Target, a DUF2493 domain-containing protein from Coprobacillaceae: MAKVVIAGPRNFTNKEFIFSKLLELEILYHDGKDWTEIVEGGAKGVDTIAKQYAEEFSYPLKEFPADWDKYGKSAGPLRNQQMAEYSDVLIAFYNGSRGTSNIIKQAMQHGLTIHIIPIQ

Starting design, an 81-residue minibinder: MLTLDVDRDGDNVVFSFTVTDDDGDIRLKITFIFTKDESEYLYLVFEVFREAFPEQKVTREEAIRFVKAAYEEMFNEEEEQ

Structure prediction before any mutation:
Amino acid sequence: MAKVVIAGPRNFTNKEFIFSKLLELEILYHDGKDWTEIVEGGAKGVDTIAKQYAEEFSYPLKEFPADWDKYGKSAGPLRNQQMAEYSDVLIAFYNGSRGTSNIIKQAMQHGLTIHIIPIQ
Amino acid sequence: MLTLDVDRDGDNVVFSFTVTDDDGDIRLKITFIFTKDESEYLYLVFEVFREAFPEQKVTREEAIRFVKAAYEEMFNEEEEQ
């Protein structure tokens, strides 16, 4: 059973692409571990579409929003650390952005299985 | 122990980096999933590799050349016919 973080840039909104890749990973690349929960960070873009995926396919959803008012610039990394500590798998839609690089680094540090899907 | 596996699954080329400990347990597994027309994004493998294994002495050019050759080999074998 696997809790899956879905992450990516705030400005990538191609729902059809994201859904198709998530379905492909769920069917073909889950290593015999069923997905039990979708995890996302509450941002625009990929995070919002991950929430929509959980809703459409009836997955439990765990959202870890960043507290920008309390932590300022550290809010994103702290939220990413929480997600990595909670979860088993990271699926990252990745174009080199710093925010997505941070969750990838956190996932490495916490021993998550990591799938990286290149995007523009 | 760090291993690199490259597989083809339909239209996808999958790069898998696996780190196993002395007991054979997986400590880290990272996959990149590319389609045929995504060779321009191969530099992302290098960026993640440097973050994952900062102690490695492989140059950026060597890493990119290796990844590009493996990527092209997977597609060229099928297109040679």

The site centred on the target strand running from T113 to P118. The binder's third strand paired with it, with binder K29, T31 and I33 making backbone hydrogen bonds to target I114 and I116. Side chains from this binder strand and from the binder's first helix covered a largely nonpolar patch formed by target Y94, M108, I114, I116 and P118, and binder E51 formed a salt bridge with target K105. On the other flank, the binder's sheet met a target helix bearing E24, L25 and Y29. Binding was never measured, and all structures and effects described here came from computational prediction.

The first mutant carried F32->W in the binder's third strand, where the phenylalanine had rested against target I116. The predicted verdict was a loss of binding. The mutant could not be placed reliably on the target, so no contacts could be assigned to W32. The larger indole may have been too bulky for the space beside the paired strands. The starting sequence remained the working design.

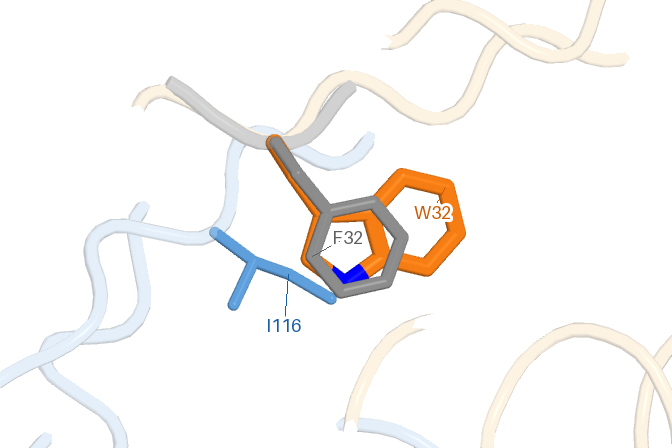
Binder F32->W beside target I116, with the old side chain in gray, the new one in orange and the target residue in blue. Here and below, any dashes link polar atoms that lie close in one sampled model; only those that persist from model to model count as bonds in the text.

Y41->L altered the binder's first helix, where the tyrosine had lain against P118, I119 and Q120 at the end of the target chain. The substitution was predicted to benefit binding and entered the working design. Leucine reached the same target residues, and the neighbouring binder E40 gained a hydrogen bond to target Q120. The aromatic ring and its hydroxyl thus appeared dispensable, and a more compact nonpolar side chain may have let the target's terminus settle closer to the helix.

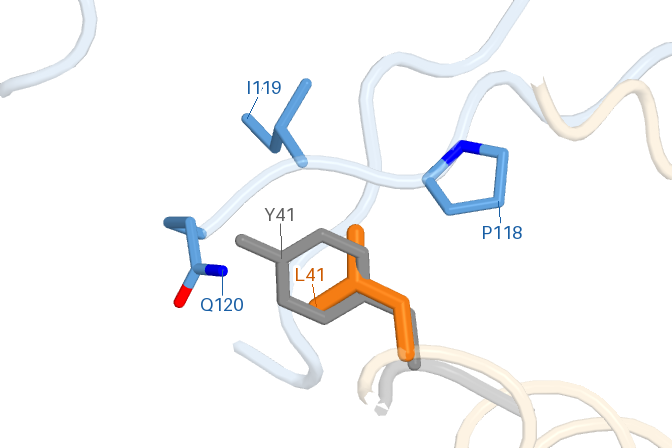
Binder Y41->L with target P118, I119 and Q120.

One helical turn further on, L44->T replaced a binder leucine that had contacted target Y94, N95 and P118. The computed call was binding far weaker than that of the working design, and L44 was kept. No dependable arrangement of the complex emerged. Threonine is shorter and more polar than leucine, and its branched beta carbon suits helices poorly, so it could have compromised both the contact and the helix presenting it.

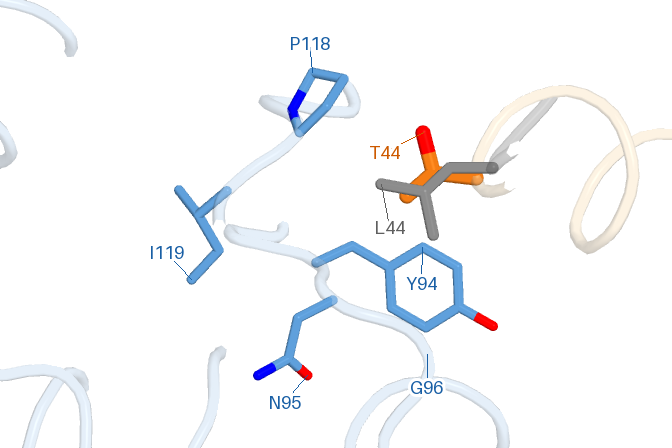
Binder L44->T among target Y94, N95, G96, P118 and I119.

D9->F placed an aromatic ring in the binder's first strand, at an aspartate that had no persistent target contact in the working design at this stage. Had it been adopted, the mutant would have been expected roughly to match the working design as a binder. F9 lay against target I27 and L28, and binder N12 gained a hydrogen bond to target K21. Extra nonpolar contact at this margin of the site apparently added little, and the substitution was not carried forward.

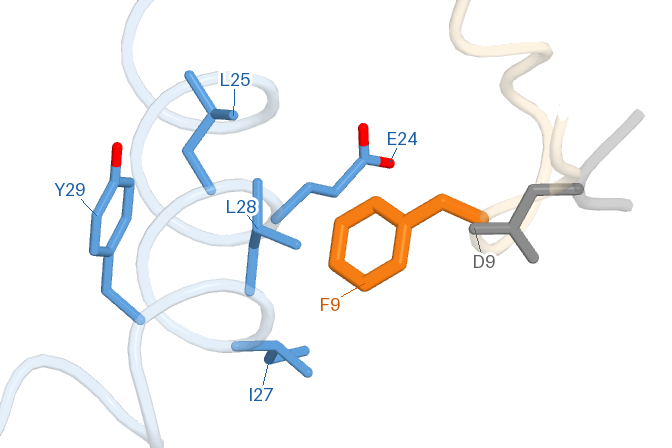
Binder D9->F with target E24, L25, I27, L28 and Y29.

T35->I changed a binder loop residue just beyond the third strand, where threonine had only grazed target K21. With this substitution, predicted affinity fell sharply. I35 took up contact with target P118, while binder F34 and L41 both lost theirs. F34 instead met target K21 and E24, binder T31 leaned against target H115, and the hydrogen bond from binder E40 to target Q120 disappeared. The new hydrophobic side chain seemed to have competed for P118 and displaced a better arrangement. T35 was retained.

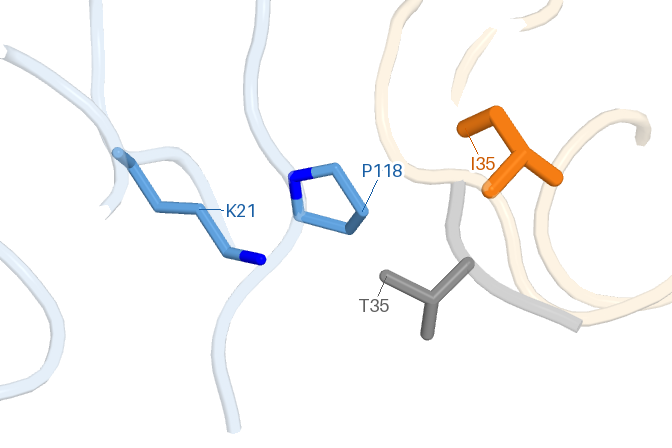
Binder T35->I with target K21 and P118.

T31->S removed a methyl group in the middle of the binder's pairing strand. The threonine had made backbone hydrogen bonds with target I114 and I116, a further bond to the I114 backbone, and a bond to target H115. The modelled verdict was a gain in binding, and S31 joined L41 in the working design. Serine preserved the strand pairing and the H115 bond but lacked the additional bond to I114. The contacts did not explain the gain, although a smaller side chain may have fitted more easily beside H115.

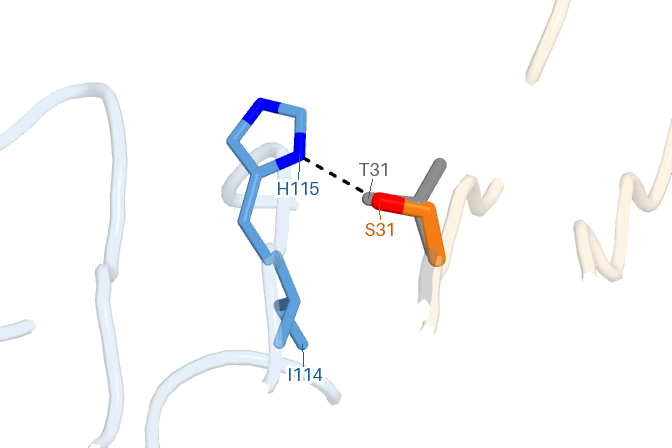
Binder T31->S next to target I114 and H115.

L44->T was then tried in the design containing S31, where the binder leucine still touched target Y94, N95 and P118. It was predicted to be strongly detrimental to binding and was discarded. T44 barely reached target Y94. Binder V48 also lost contact with target I116, binder E51 no longer lay against target K105, and binder D9 lost a hydrogen bond to target Y29. The similar result in both backgrounds suggested that leucine's reach helped seat the whole helix on the target.

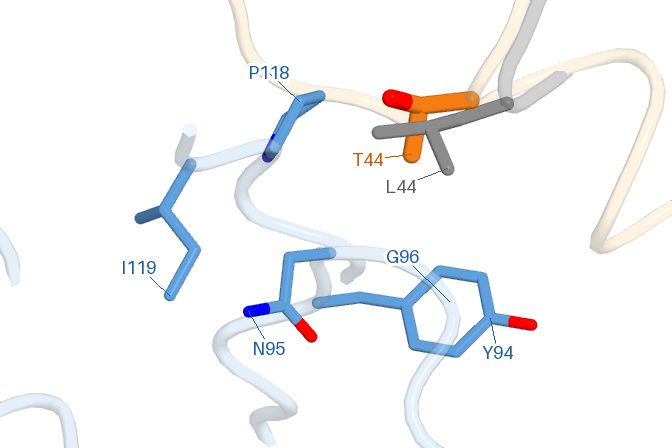
Binder L44->T shown with target Y94, N95, G96, P118 and I119.

K29->R exchanged one positive residue for another in the binder's third strand, where the lysine had been hydrogen-bonded through its backbone to target I114. The computed call was essentially unchanged binding. Arginine kept the backbone bond and brought its charge near that of target K33, with no evident penalty. An interaction made through the main chain would plausibly be indifferent to such a conservative exchange. The working design kept K29.

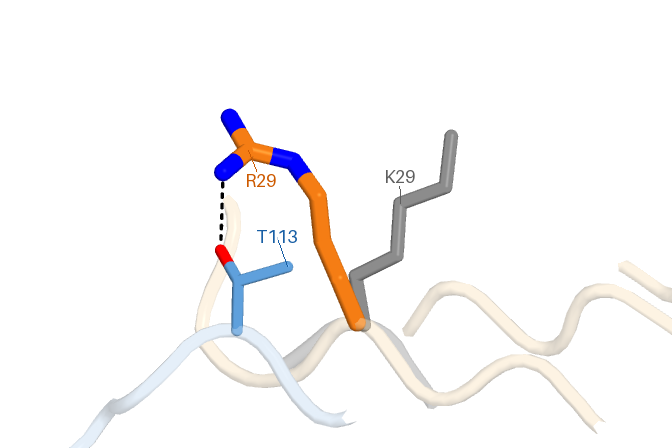
Binder K29->R near target T113.

L41->I moved the branch point of the binder side chain that contacted target P118, I119 and Q120. Had this substitution gone ahead, the predicted result would have been a far poorer binder than the working design, so L41 stayed. The mutant's position on the target was too uncertain for contacts to be read. Leucine and tyrosine, which both supported a defined complex, are unbranched at the beta carbon. Isoleucine's bulk close to the helix backbone was therefore a likelier cause than its overall size or hydrophobicity.

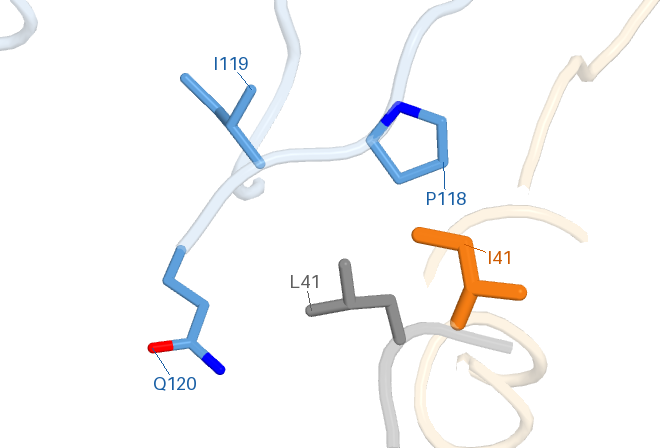
Binder L41->I with target P118, I119 and Q120.

S31->P replaced the binder serine that paired with the backbone of target I114 and I116 and hydrogen-bonded to target H115. With proline in place, modelled affinity dropped steeply. The binder shifted on the target, and P31 only brushed target T113 and I114. Binder I30 parted from target I114, while binder D9 and N12 lost their bonds to target Y29 and E24, respectively. New contacts from binder V48 to target I104, K105 and M108 did not compensate. Proline has no amide hydrogen to donate and distorts strands, so it probably broke the pairing at its centre. S31 was retained.

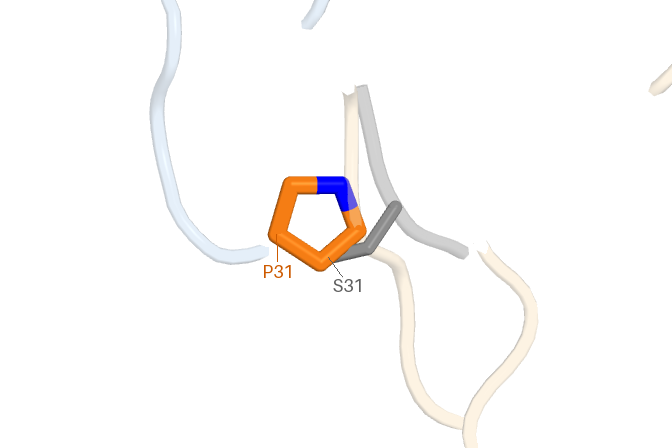
Binder S31->P, with the old binder laid onto the new pose and no target residue close enough to be drawn.

D9->G removed a side chain from the binder's first strand that, in the current working design, hydrogen-bonded to target Y29. The verdict was a predicted loss of binding, and the mutant was set aside. Glycine made no lasting target contact. Binder N12 gained a bond to target K21, but binder E51 lost both its salt bridge and its packing with target K105. Because phenylalanine had been tolerated here earlier, the cost may have come more from glycine loosening the strand than from any specific need for aspartate.

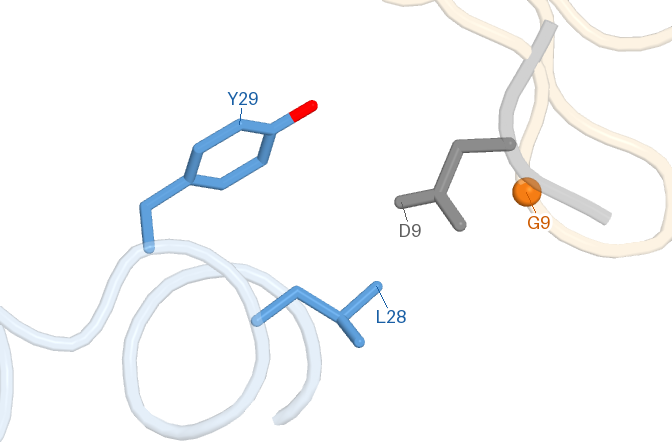
Binder D9->G with target L28 and Y29.

N12->D introduced a negative charge into the binder's second strand, where asparagine had hydrogen-bonded to target E24. Relative to the working design, it was computed to be detrimental to binding, and N12 was kept. D12 formed a salt bridge with target K21 but also sat close to the negative E24, and binder E51 lost its interactions with target K105. Replacing a hydrogen bond with repulsion between carboxylates probably outweighed the new ion pair.

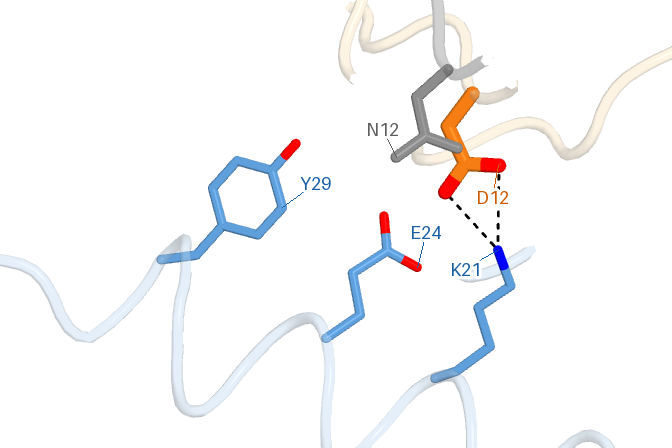
Binder N12->D among target K21, E24 and Y29.

F32->M put a flexible, unbranched side chain in place of the binder ring that rested against target I116. The computed call was improved binding, and M32 was carried forward with S31 and L41. Methionine maintained the I116 contact, although binder I33 drew away from target L25 and binder E51 no longer packed against target K105. No new contact accounted for the improvement. Taken with the tryptophan result, it suggested a confined space better filled by an adaptable chain than by a rigid ring.

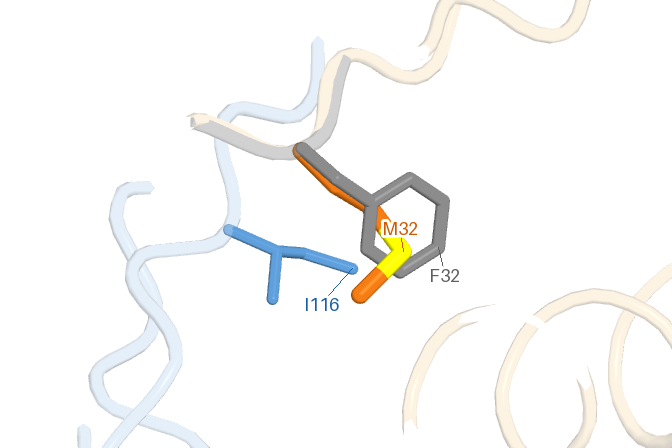
Binder F32->M beside target I116.

I30->L rearranged a side chain in the binder's third strand that had bridged target M108, I114 and I116. Had it been accepted, the mutant would have been expected to bind far less well than the working design. L30 touched I114 and I116 but missed M108, and the contacts of the binder's first helix changed. Binder L41 left target I119 and Q120 for N95, binder V45 replaced L44 against target Y94, and binder E38 met target P118. Isoleucine's shape apparently helped hold strand and helix in place on the target, and I30 was retained.

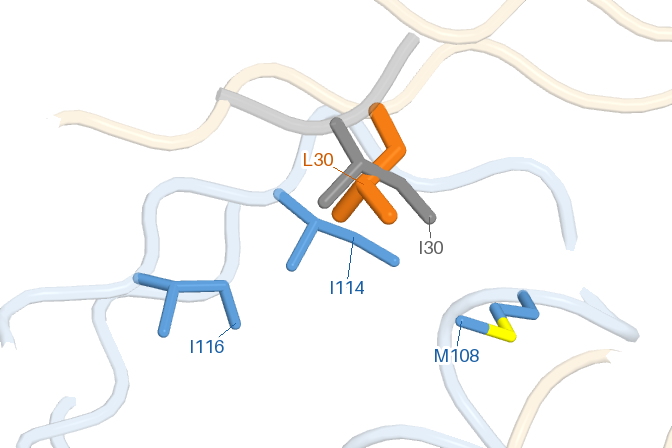
Binder I30->L with target M108, I114 and I116.

I30->V shortened the same binder isoleucine, in contact with target M108, I114 and I116, by one carbon while preserving its beta branch. With valine, predicted affinity decreased greatly, and the working design was unchanged. V30 likewise kept I114 and I116 and lost M108, this time without other changes in contacts. Since valine suits strands well, the two mutants together pointed to the reach to target M108 as the likely requirement.

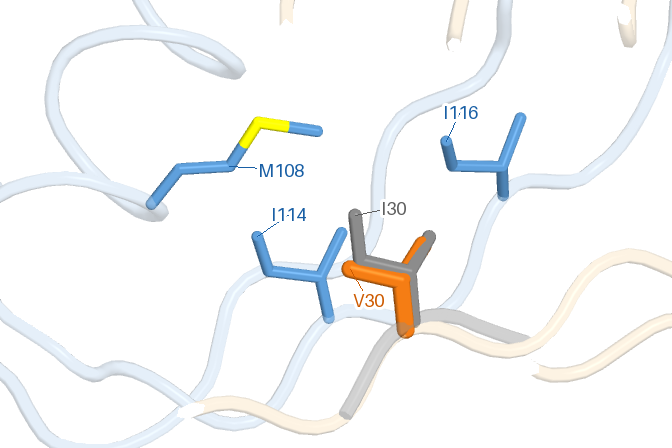
Binder I30->V with target M108, I114 and I116.

K29->R was revisited in the design containing M32, where the binder lysine still contacted target I114 through a backbone hydrogen bond. The verdict on predicted binding was neutral. Arginine preserved that bond and added no contact, again consistent with a position that contributed mainly through its backbone. The substitution was not adopted.

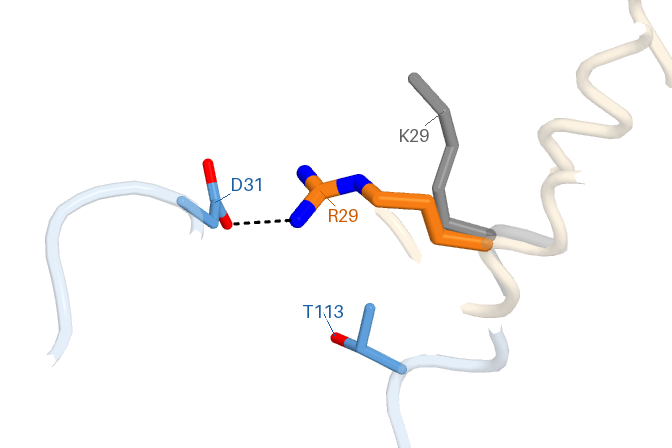
Binder K29->R with target D31 and T113.

F49->L reduced the size of a residue in the binder's first helix that had made no consistent contact with the target. The substitution was predicted to impair binding, and F49 was kept. Leucine did not engage the target either, so interface contacts offered no explanation. The phenylalanine may have supported the binder's own core, helping to position the nearby V48 and A52 that faced the target.

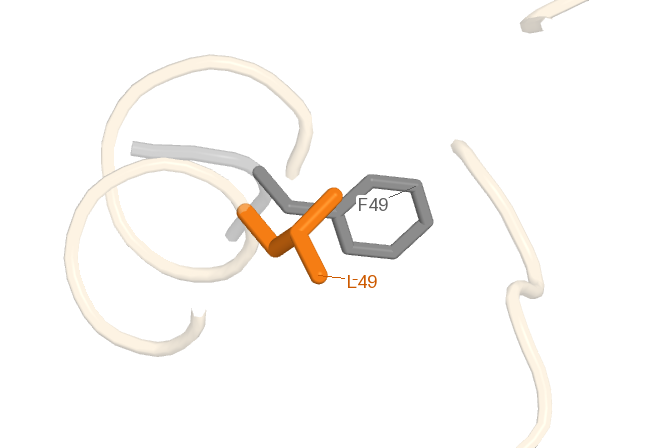
Binder F49->L, with no target residue close enough to be drawn.

V67->K put a long, charged side chain in the binder's second helix, where valine had no regular contact with the target. The modelled call was severely weakened binding, and V67 was retained. No trustworthy placement of the mutant on the target was obtained. If the valine faced the binder's interior, burying a lysine there could have disturbed the fold that presented the interface.

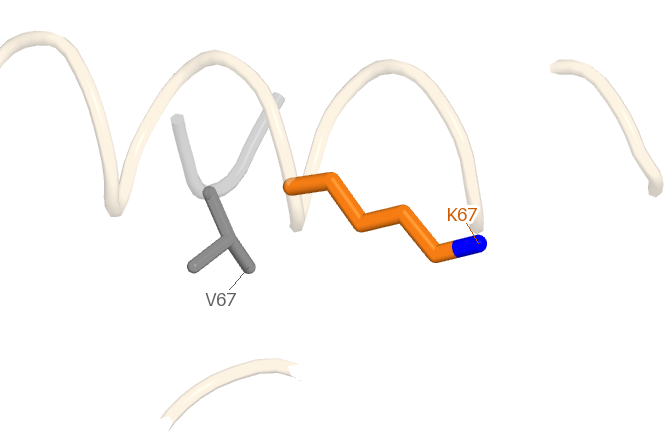
Binder V67->K, with the mutant laid onto the earlier design's pose and no target residue close enough to be drawn.

L28->R replaced a leucine in the binder's third strand that had rested on target M108. Had the substitution been kept, the working design would have given way to a binder predicted to be weaker. R28 still contacted target M108, hydrogen-bonded to its backbone and reached target G111, while binder F53 also met M108. These added contacts did not explain the loss. One possibility was that partly burying a charge beside the methionine cost more than the hydrogen bond returned. Binder L28 was retained.

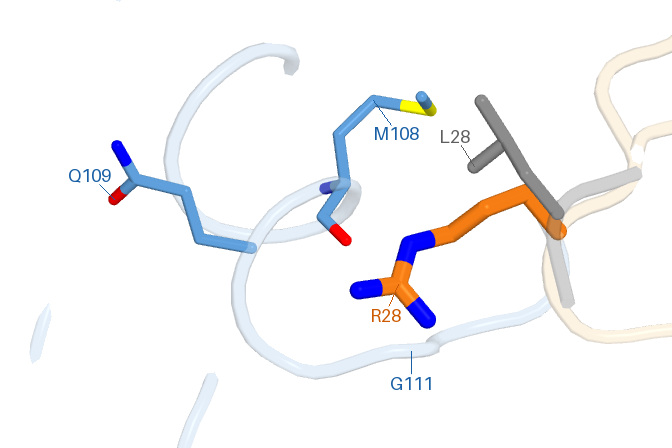
Binder L28->R with target M108, Q109 and G111.

The best design overall combined T31->S, F32->M and Y41->L. Its interface was modelled with confidence, and it was predicted to bind far better than the starting design.

Final design: MLTLDVDRDGDNVVFSFTVTDDDGDIRLKISMIFTKDESELLYLVFEVFREAFPEQKVTREEAIRFVKAAYEEMFNEEEEQ

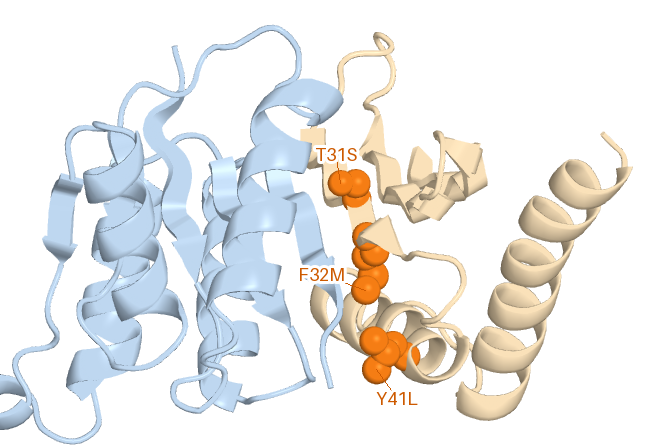
The whole final complex, with the target in pale blue, the binder in pale orange and the side chains that differ from the start as orange spheres.

Overall, the predictions favored a binder that paired an uninterrupted strand with target I114 and I116, through the backbone of binder positions 29, 31 and 33, and covered the adjoining nonpolar patch with closely fitted side chains. Along that binder strand, they preferred leucine to arginine at 28, isoleucine at 30 to reach target M108, a small hydroxyl-bearing serine at 31 beside target H115, and flexible methionine at 32 against target I116. Position 29 accepted lysine or arginine. In the binder's first helix, they favored leucine at 41 against target P118 to Q120, and at 44 against target Y94, N95 and P118. At the margins, the best model kept neutral binder N12 next to target E24, binder D9 bonded to target Y29, and the salt bridge from binder E51 to target K105, although E51 itself was never varied.

The predictions disfavored proline in the binder's pairing strand, glycine at 9, a negative charge at 12, tryptophan at 32, isoleucine at 35, and the beta-branched residues tried at helical positions 41 and 44. They also favored leaving binder F49 and V67 intact, probably for the sake of the fold. Additional contacts alone were a poor guide: every retained substitution made a side chain smaller while keeping its target partners, whereas shortening binder I30 or L44 until a partner was out of reach carried a large predicted cost.